# A nanobody against an actinomycete Roadblock/LAMTOR2 domain protein

Target, a Roadblock/LAMTOR2 domain-containing protein from Actinomycetes: MAQNPILTELRSLRDQVTGVMETAVATVDGLLVVADTDGARPEVLSALAAATLGLGKRTGAEVGMGDLREVVIRCRGGYVIVYAVGRMGLLAVLADEGLDVPRLHVESRPTVERLDALLTQGSLN

Starting nanobody (VHH): QVQLQESGGGLVQPGGSLRLSCAASGSVSRVLNYGWYRQPPGKQREWVATILRIGIPIYADSVKGRFAISRDNAKNTVYLQMNDLKPEDTAVYYCNALMVKSESWGQGTQVTVSS

The two are predicted to dock like this:
């Protein structure tokens, strides 16, 4: 059974990168769009991810480092990583402690680009 | 739980138009997005269009420019306007509602495009 393309992207990323456990796509305002989660509360994750991304964007701008790519939160139990998806979206990733973070950044780039294209497709009409 | 009821299918000539409707009831506030899928004869079900909770529609390449998905929040109804129909659009069309850990499907409505 075919899935909508946003959910397809999320599940593909989980399959490509060992250690990725849960993912969600949300707007920069914290509104959940699609989730591929199990234990997390994705509405709460979306709100926190949006706040985190906003602070990251402001911090980067304040110090003159250009557009934010992602925020990495390293915890004892693993990672929470928030990618900017164009101007209006974000991709939140929950991953275990064994995650190869550089590998995730490389493999997630096409995912972020495809998600941006999908979200931009509708908003420009 | 969300219940979905499709309507509007039928027989139409190539180049014609149809509008499908999907009435949603139940826990509709939990729906992240609504979608239309189709299953052509002898093929697997395929994605057609989705309308996100933020109002943004997205489309499969095969229908982009010909189909339009929309919703009426007051009626909890999702529409698929299908224009310039082609024989390859012949399929059973299903409405789908996606929640966080579940999805609901309608029963399907047959669309047949034939001379």
């Amino acid at each position: 059974m075919a899935q909508n393309p946003i959910l397809t992207e999320l599940r593909s990323l989980r399959d490509q990168v060992t250690g990725v456990m849960e993912t969600a796509v949300a707007t920069v305002d914290g509104l959940l769009v699609v989730a591929d989660t199990d234990g997390a509360r994705p509405e709460v994750l979306s709100a926190l991810a949006a706040a985190t991304l906003g602070l990251g964007k402001r911090t980067g701008a304040e110090v003159g480092m250009g557009d934010l790519r992602e925020v990495v939160i390293r915890c004892r139990g693993g990672y929470v990583i928030v990618y900017a998806v164009g101007r209006m979206g974000l991709l939140a990733v929950l991953a275990d402690e064994g995650l190869d973070v550089p590998r995730l950044h490389v493999e997630s780039r096409p995912t972020v680009e495809r998600l941006d294209a999908l979200l931009t497709q509708g908003s420009l009409n | 739980q969300v219940q979905l009821q499709e309507s509007g299918g039928g027989l139409v000539q190539p180049g014609g138009s149809l509008r499908l409707s999907c009435a949603a009831s139940g826990s509709v506030s939990r729906v992240l997005n609504y979608g239309w899928y189709r299953q052509p004869p002898g093929k697997q079900r395929e994605w057609v269009a989705t309308i996100l909770r933020i109002g943004i529609p997205i489309y499969a390449d095969s229908v982009k420019g010909r189909f339009a998905i929309s919703r009426d929040n007051a009626k909890n109804t999702v529409y698929l306007q299908m224009n310039d129909l082609k024989p390859e659009d012949t399929a059973v069309y299903y409405c789908n509602a996606l929640m966080v850990k579940s999805e609901s499907w309608g029963q399907g409505t047959q669309v047949t495009v034939s001379s």

The site on the target included the strand from Val33 to Ala35, flanked by loop residues Leu32, Thr37 and Asp38. Helices contributed Pro5, Ile6, Pro42, Glu43, Leu118, Gln121 and Gly122. The nanobody met this surface with all three CDRs, while its framework lay against the target's N-terminus. Residues are numbered sequentially along each chain, without an antibody numbering scheme.

All structures and effects described here came from computation, and none was measured experimentally. Each mutant was built on and compared with the baseline, the best design up to that point.

## Backbone hydrogen bonds of CDR2 and CDR3

Y59F, in CDR2, was predicted to be harmless. The binder's Tyr59 hydrogen-bonded to target Gln121 through its backbone, and phenylalanine did the same, so the hydroxyl appeared dispensable. The starting design remained the baseline.

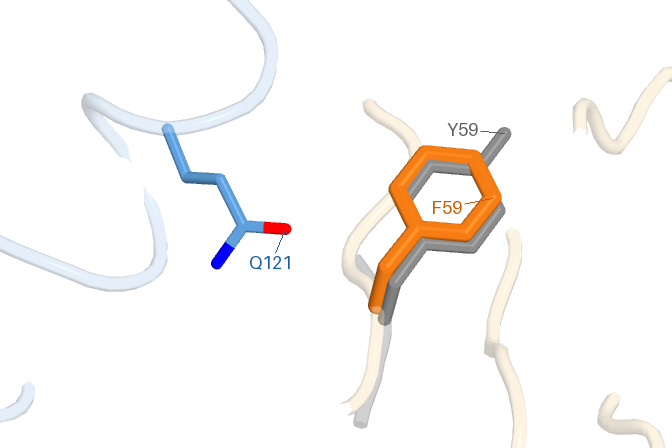
Y59F beside target Gln121, with the old side chain in gray, the new one in orange and target residues in blue. Here and below, any dashes link polar atoms that lie close in one sampled model; some don't hold up in repeat predictions, and the text doesn't count them.

With K101H, in CDR3, predicted binding was unchanged. Lysine had packed against target Asp38 and hydrogen-bonded to its backbone. Histidine lay against both Thr37 and Asp38 and bonded to the Thr37 backbone instead, apparently an even trade. The change was not kept.

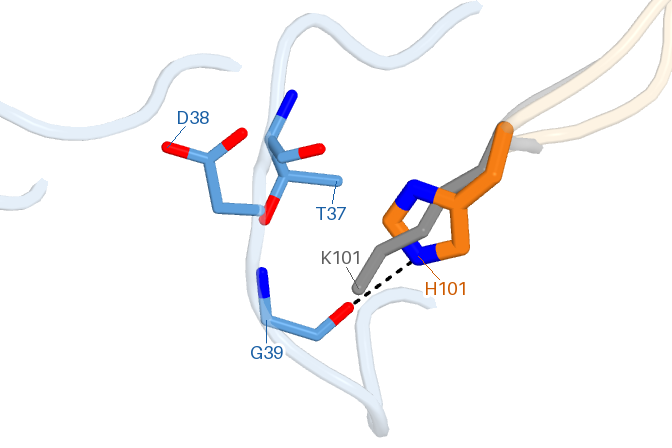
K101H with target Thr37, Asp38 and Gly39.

V100Q, one position earlier in CDR3, was predicted to destabilize the complex greatly. Valine and glutamine both rested on target Pro42, so the contacts alone did not explain the loss. The longer side chain may have been hard to accommodate.

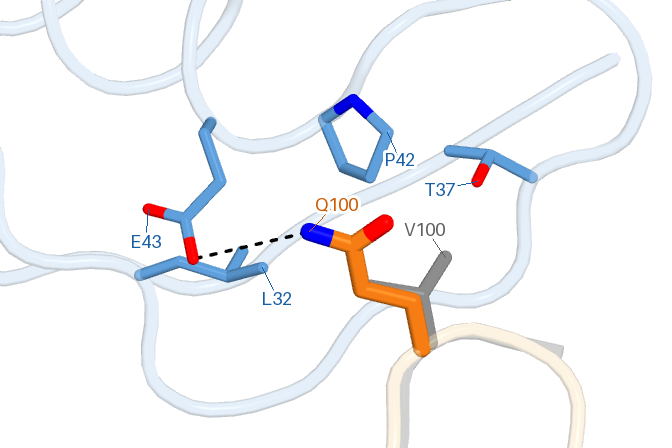
V100Q among target Leu32, Thr37, Pro42 and Glu43.

## CDR1 and CDR3 around the target's strand

The CDR1 change L32D was predicted to be very harmful. The binder's Leu32 had made a hydrophobic contact with the target's own Leu32, and with aspartate no reliable binding pose emerged. A short, charged side chain was probably a poor partner for that nonpolar surface.

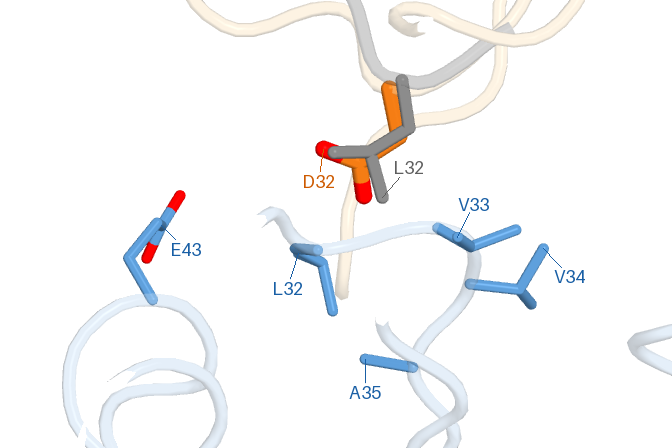
Binder change L32D near target Leu32 to Ala35 and Glu43.

K101L reduced predicted binding. Leucine spread over target Thr37, Asp38 and Gly39, and the binder's Ile54 gained a contact with target Val33, but position 101 no longer made a hydrogen bond. Since lysine and histidine each bonded to the backbone of this loop, that polar link seemed to be worth more than extra packing.

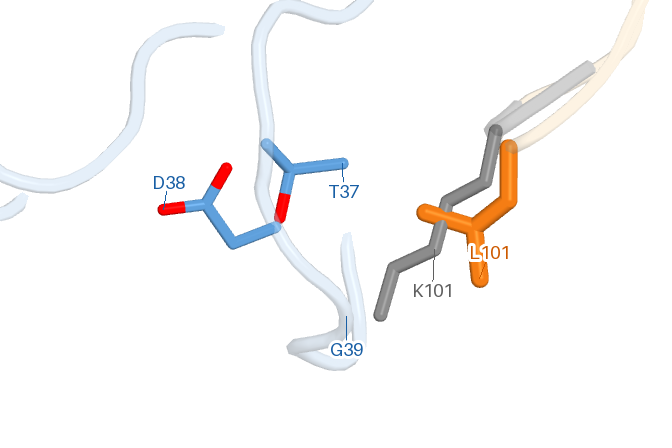
K101L alongside target Thr37, Asp38 and Gly39.

V100S left predicted binding about the same and was not carried forward. Serine only grazed target Ala35 and Pro42, where valine had packed on the proline, and the binder's Ile56 picked up target Leu119. Alongside the glutamine result, this suggested that size mattered more than polarity at position 100.

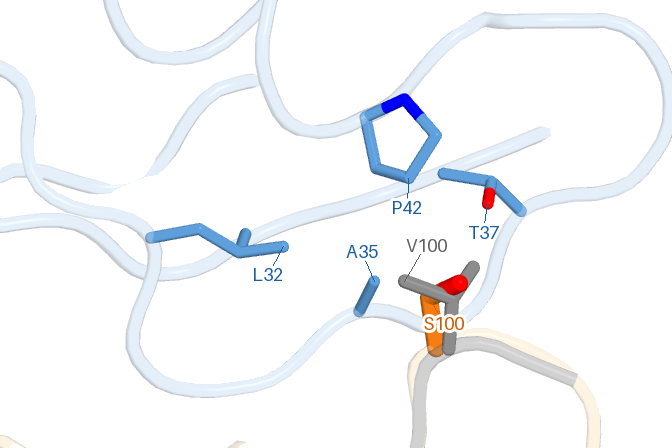
V100S with target Leu32, Ala35, Thr37 and Pro42.

N33Y, in CDR1, was predicted to destabilize the complex severely. The binder's Asn33 had only lightly touched target Asn4, Val33 and Val34, yet the tyrosine mutant could not be placed with confidence. There may have been no room for a ring so close to the strand.

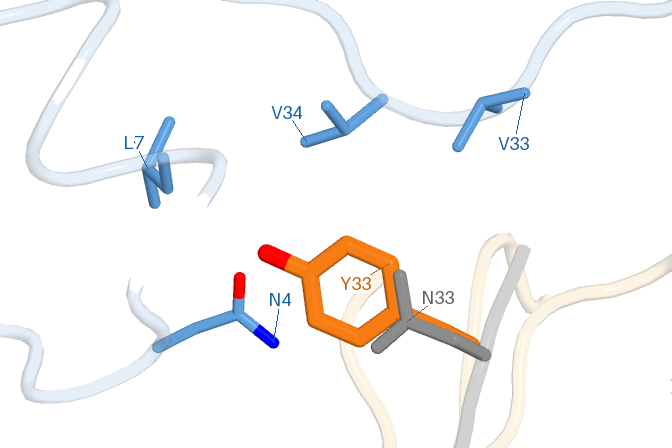
N33Y facing target Asn4, Leu7, Val33 and Val34.

Predicted binding was greatly reduced by L32I. Leucine's contact with target Leu32 gave way to an uncertain pose, as it had with aspartate. Isoleucine is just as large and hydrophobic but branches closer to the backbone, so this binder position seemed to depend on leucine's particular shape.

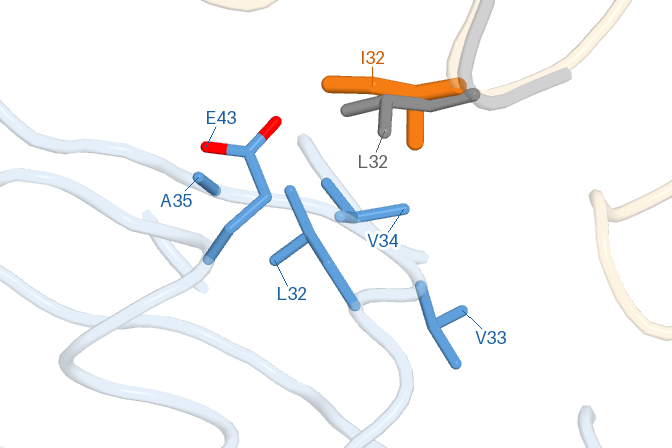
Binder change L32I near target Leu32 to Ala35 and Glu43.

## Contacts with target Ile6, Val33 and Pro42

L52Q, in CDR2, was predicted to be highly harmful. The binder's Leu52 had sat against target Ile6 and Val33, bridging a helix and the strand, whereas the mutant had no dependable pose. An amide would likely have found few hydrogen-bond partners between these aliphatic side chains.

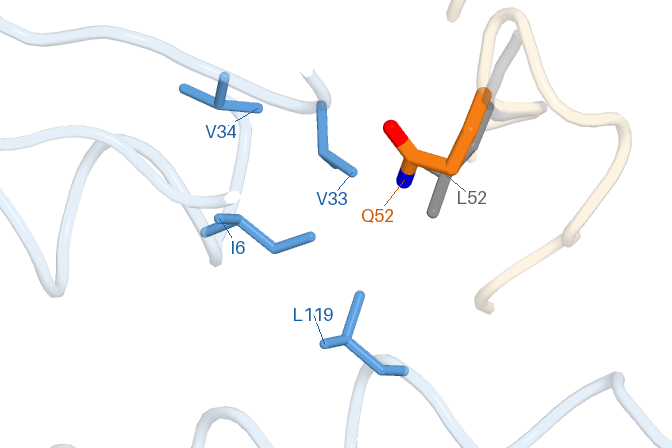
L52Q with target Ile6, Val33, Val34 and Leu119.

V100Y sharply reduced predicted binding. Tyrosine kept valine's contact with target Pro42 and added a hydrogen bond to the Ala40 backbone, while the binder's Ile58 gained target Leu118. These gains did not account for the outcome, which again pointed to a size limit at position 100.

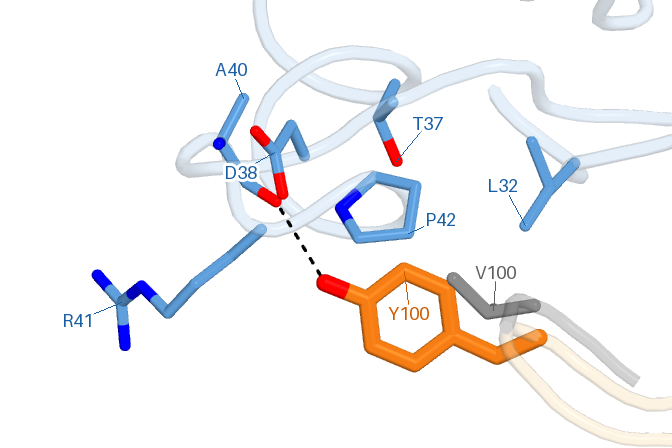
V100Y among target Leu32, Thr37, Asp38 and Ala40 to Pro42.

V100F was predicted to destabilize the complex strongly. Valine had fitted against target Pro42, but phenylalanine gave no convincing arrangement of the two proteins. Every larger residue tried here, polar or not, had thus fared much worse than valine or serine.

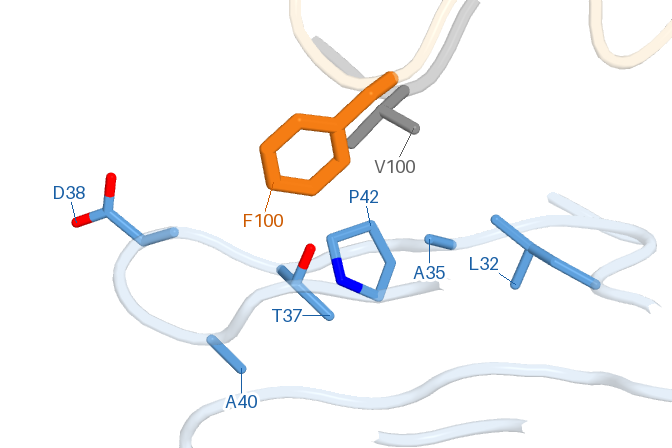
V100F with target Leu32, Ala35, Thr37, Asp38, Ala40 and Pro42.

## CDR2 against the target's helices

Y59T was predicted to be harmless and was not adopted. The backbone hydrogen bond to target Gln121 survived, and the neighboring binder residue Ile58 exchanged target Pro5 for Leu118. Even the ring at position 59 seemed unnecessary, as expected for a contact made by the main chain.

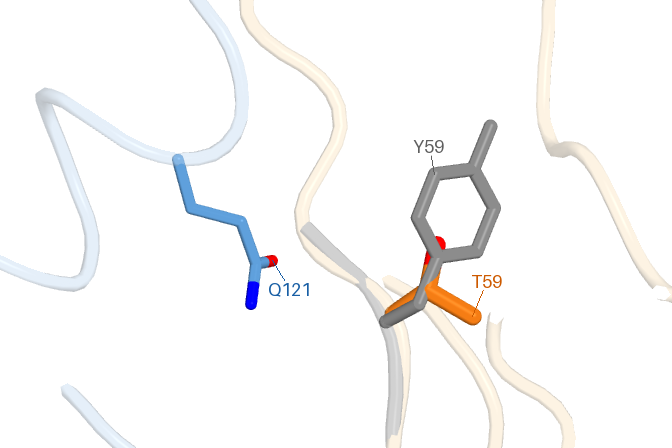
Y59T beside target Gln121.

With I58T, predicted binding was greatly reduced. The binder's Ile58 had packed on target Pro5, Ile6 and Gln121, spanning the helices from both ends of the chain. The threonine mutant lacked a trustworthy pose, plausibly because a smaller, more polar residue could not fill that space.

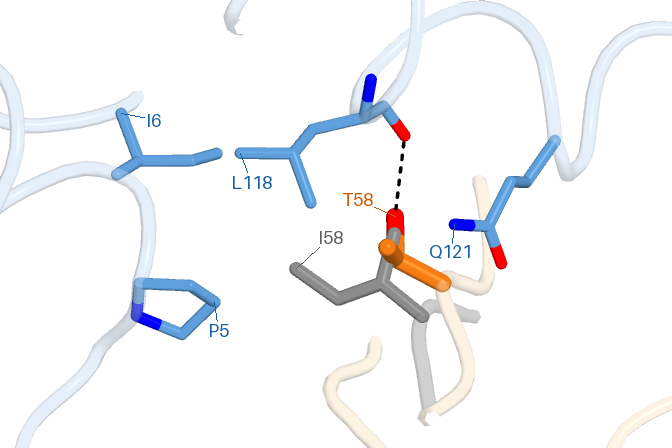
I58T with target Pro5, Ile6, Leu118 and Gln121.

I58V was predicted to be very harmful. Valine lost isoleucine's contacts with target Pro5, Ile6 and Gln121 and rested on Gly122 instead, while the binder's Ile56 gained target Leu119. Removing just one carbon apparently cost the reach needed to span the helices, even with no added polarity.

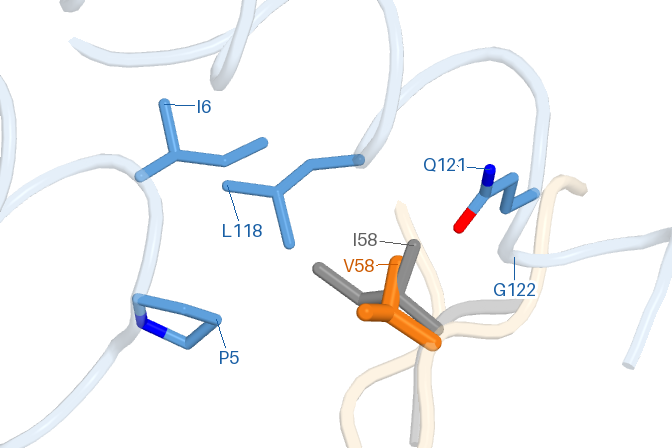
I58V with target Pro5, Ile6, Leu118, Gln121 and Gly122.

L52F was predicted to destabilize the complex greatly. Leucine had fitted against target Ile6 and Val33, but the model could not settle on a pose with phenylalanine. Taken with the glutamine mutant, this suggested that the position needed moderate size as well as nonpolar character.

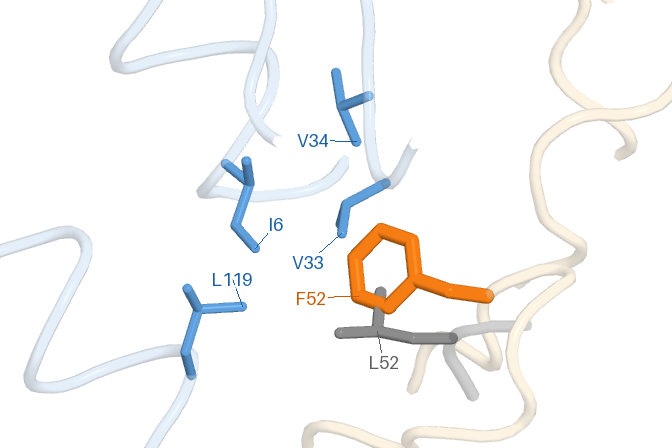
L52F facing target Ile6, Val33, Val34 and Leu119.

## CDR2 from position 54 to 58

I54S improved predicted binding. Isoleucine had packed on target Thr27 and Leu31, whereas serine merely brushed Leu31. Elsewhere, the binder's Asn33 gained a hydrogen bond to the target's Val33 backbone, and its Leu98 gained contacts with target Asn4 and Val34. Binder Leu52 lost target Ile6, and binder Ile58 lost target Pro5. Trimming CDR2 may have let the nanobody settle closer to the strand. This mutant became the baseline.

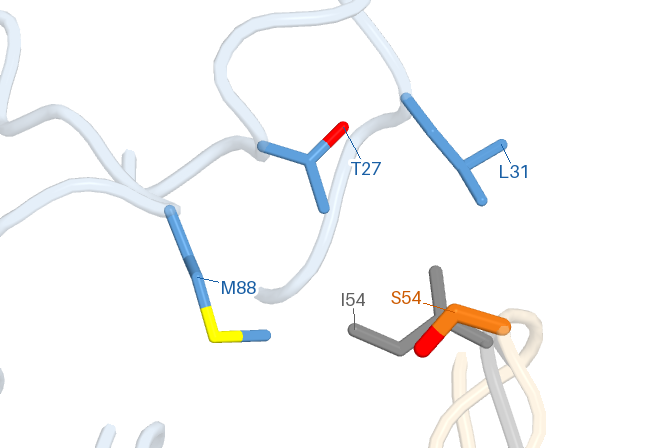
I54S near target Thr27, Leu31 and Met88.

P57Y, made on the new baseline, was predicted to be harmful. Proline had lain against target Gly122, while tyrosine made only a glancing contact with Gln121, and the binder's Leu98 lost target Val34. The compact, rigid proline may have helped hold CDR2 against the end of the helix, so it stayed.

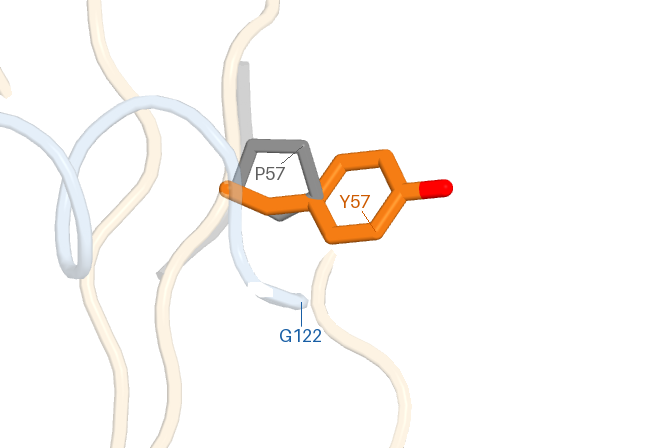
P57Y beside target Gly122.

I58L greatly reduced predicted binding. In this baseline, the binder's Ile58 touched target Ile6, Leu118 and Gln121, of which leucine kept only Ile6. Binder Lys64 gained a hydrogen bond to target Gln121, but binder Leu98 lost target Asn4. With threonine, valine and leucine all predicted to be very harmful, both the length and the branching of isoleucine appeared to matter.

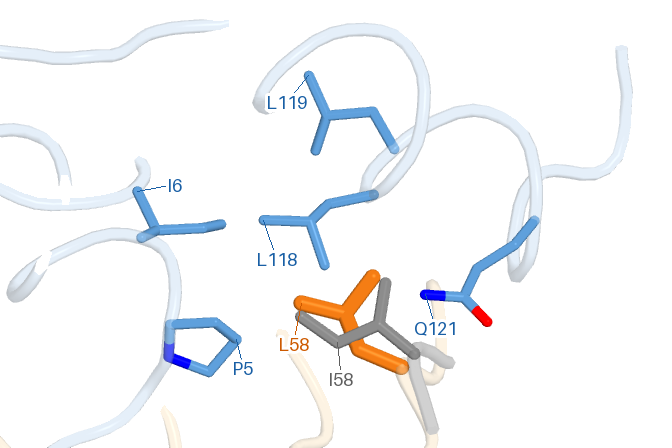
I58L with target Pro5, Ile6, Leu118, Leu119 and Gln121.

I56G was predicted to be helpful. The binder's Ile56 had packed on target Met88, while glycine only skimmed Gly122. Binder Leu52 also lost target Val33, and binder Arg53 lost target Leu31. These losses did not explain the improvement, though glycine may have relieved crowding or let the loop bend more easily. The change was kept.

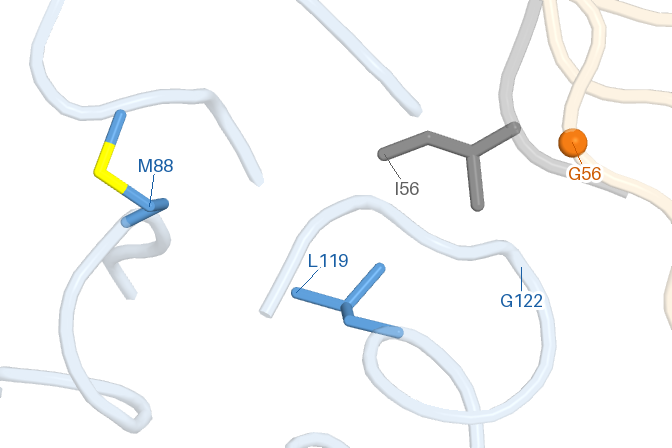
I56G with target Met88, Leu119 and Gly122.

## The resulting complex

The best design overall combined I54S and I56G. Its predicted binding was greatly improved over the start, and its interface was modelled with confidence.

Final nanobody: QVQLQESGGGLVQPGGSLRLSCAASGSVSRVLNYGWYRQPPGKQREWVATILRSGGPIYADSVKGRFAISRDNAKNTVYLQMNDLKPEDTAVYYCNALMVKSESWGQGTQVTVSS

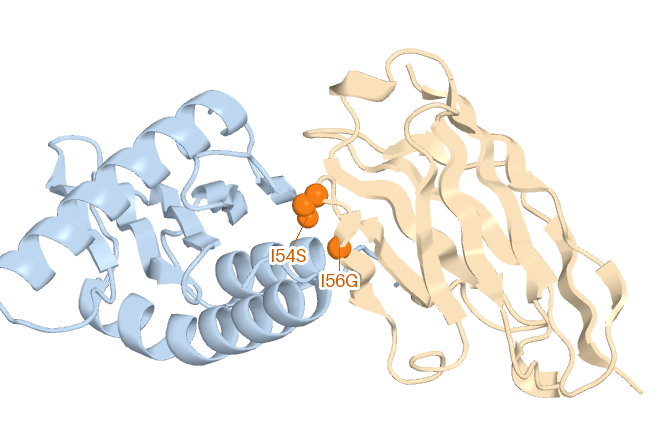
The whole final complex, with the target in pale blue, the binder in pale orange and the side chains that differ from the start as orange spheres.

## What the predictions favored

In the final model, the binder's Leu32 packed on target Leu32, Asn33 hydrogen-bonded to target Asn4 and the Val33 backbone, and Leu98 lay against target Asn4 and Val34. Binder Ile58 met target Leu118 and Gln121. The framework residues Tyr37, Arg45 and Trp47, which were never varied, covered the target's N-terminal stretch from Ala2 to Pro5.

The predictions favored exact aliphatic shapes on the binder: leucine at 32 and isoleucine at 58, where even isomers were costly. Leucine was also preferred at 52, although that was tested only before its packing contacts fell away. Position 100 needed a small residue beside target Pro42, and 101 one able to hydrogen-bond to the backbone at target Thr37 or Asp38. Position 59 bonded to target Gln121 through its main chain and accepted both replacements tried.

In CDR2, the predictions favored serine at 54, glycine at 56 and proline at 57, even though the smaller residues touched less of the target. The changes to avoid were aromatic rings at binder positions 33, 52, 57 and 100, glutamine at 52 or 100, and a purely hydrophobic side chain at 101.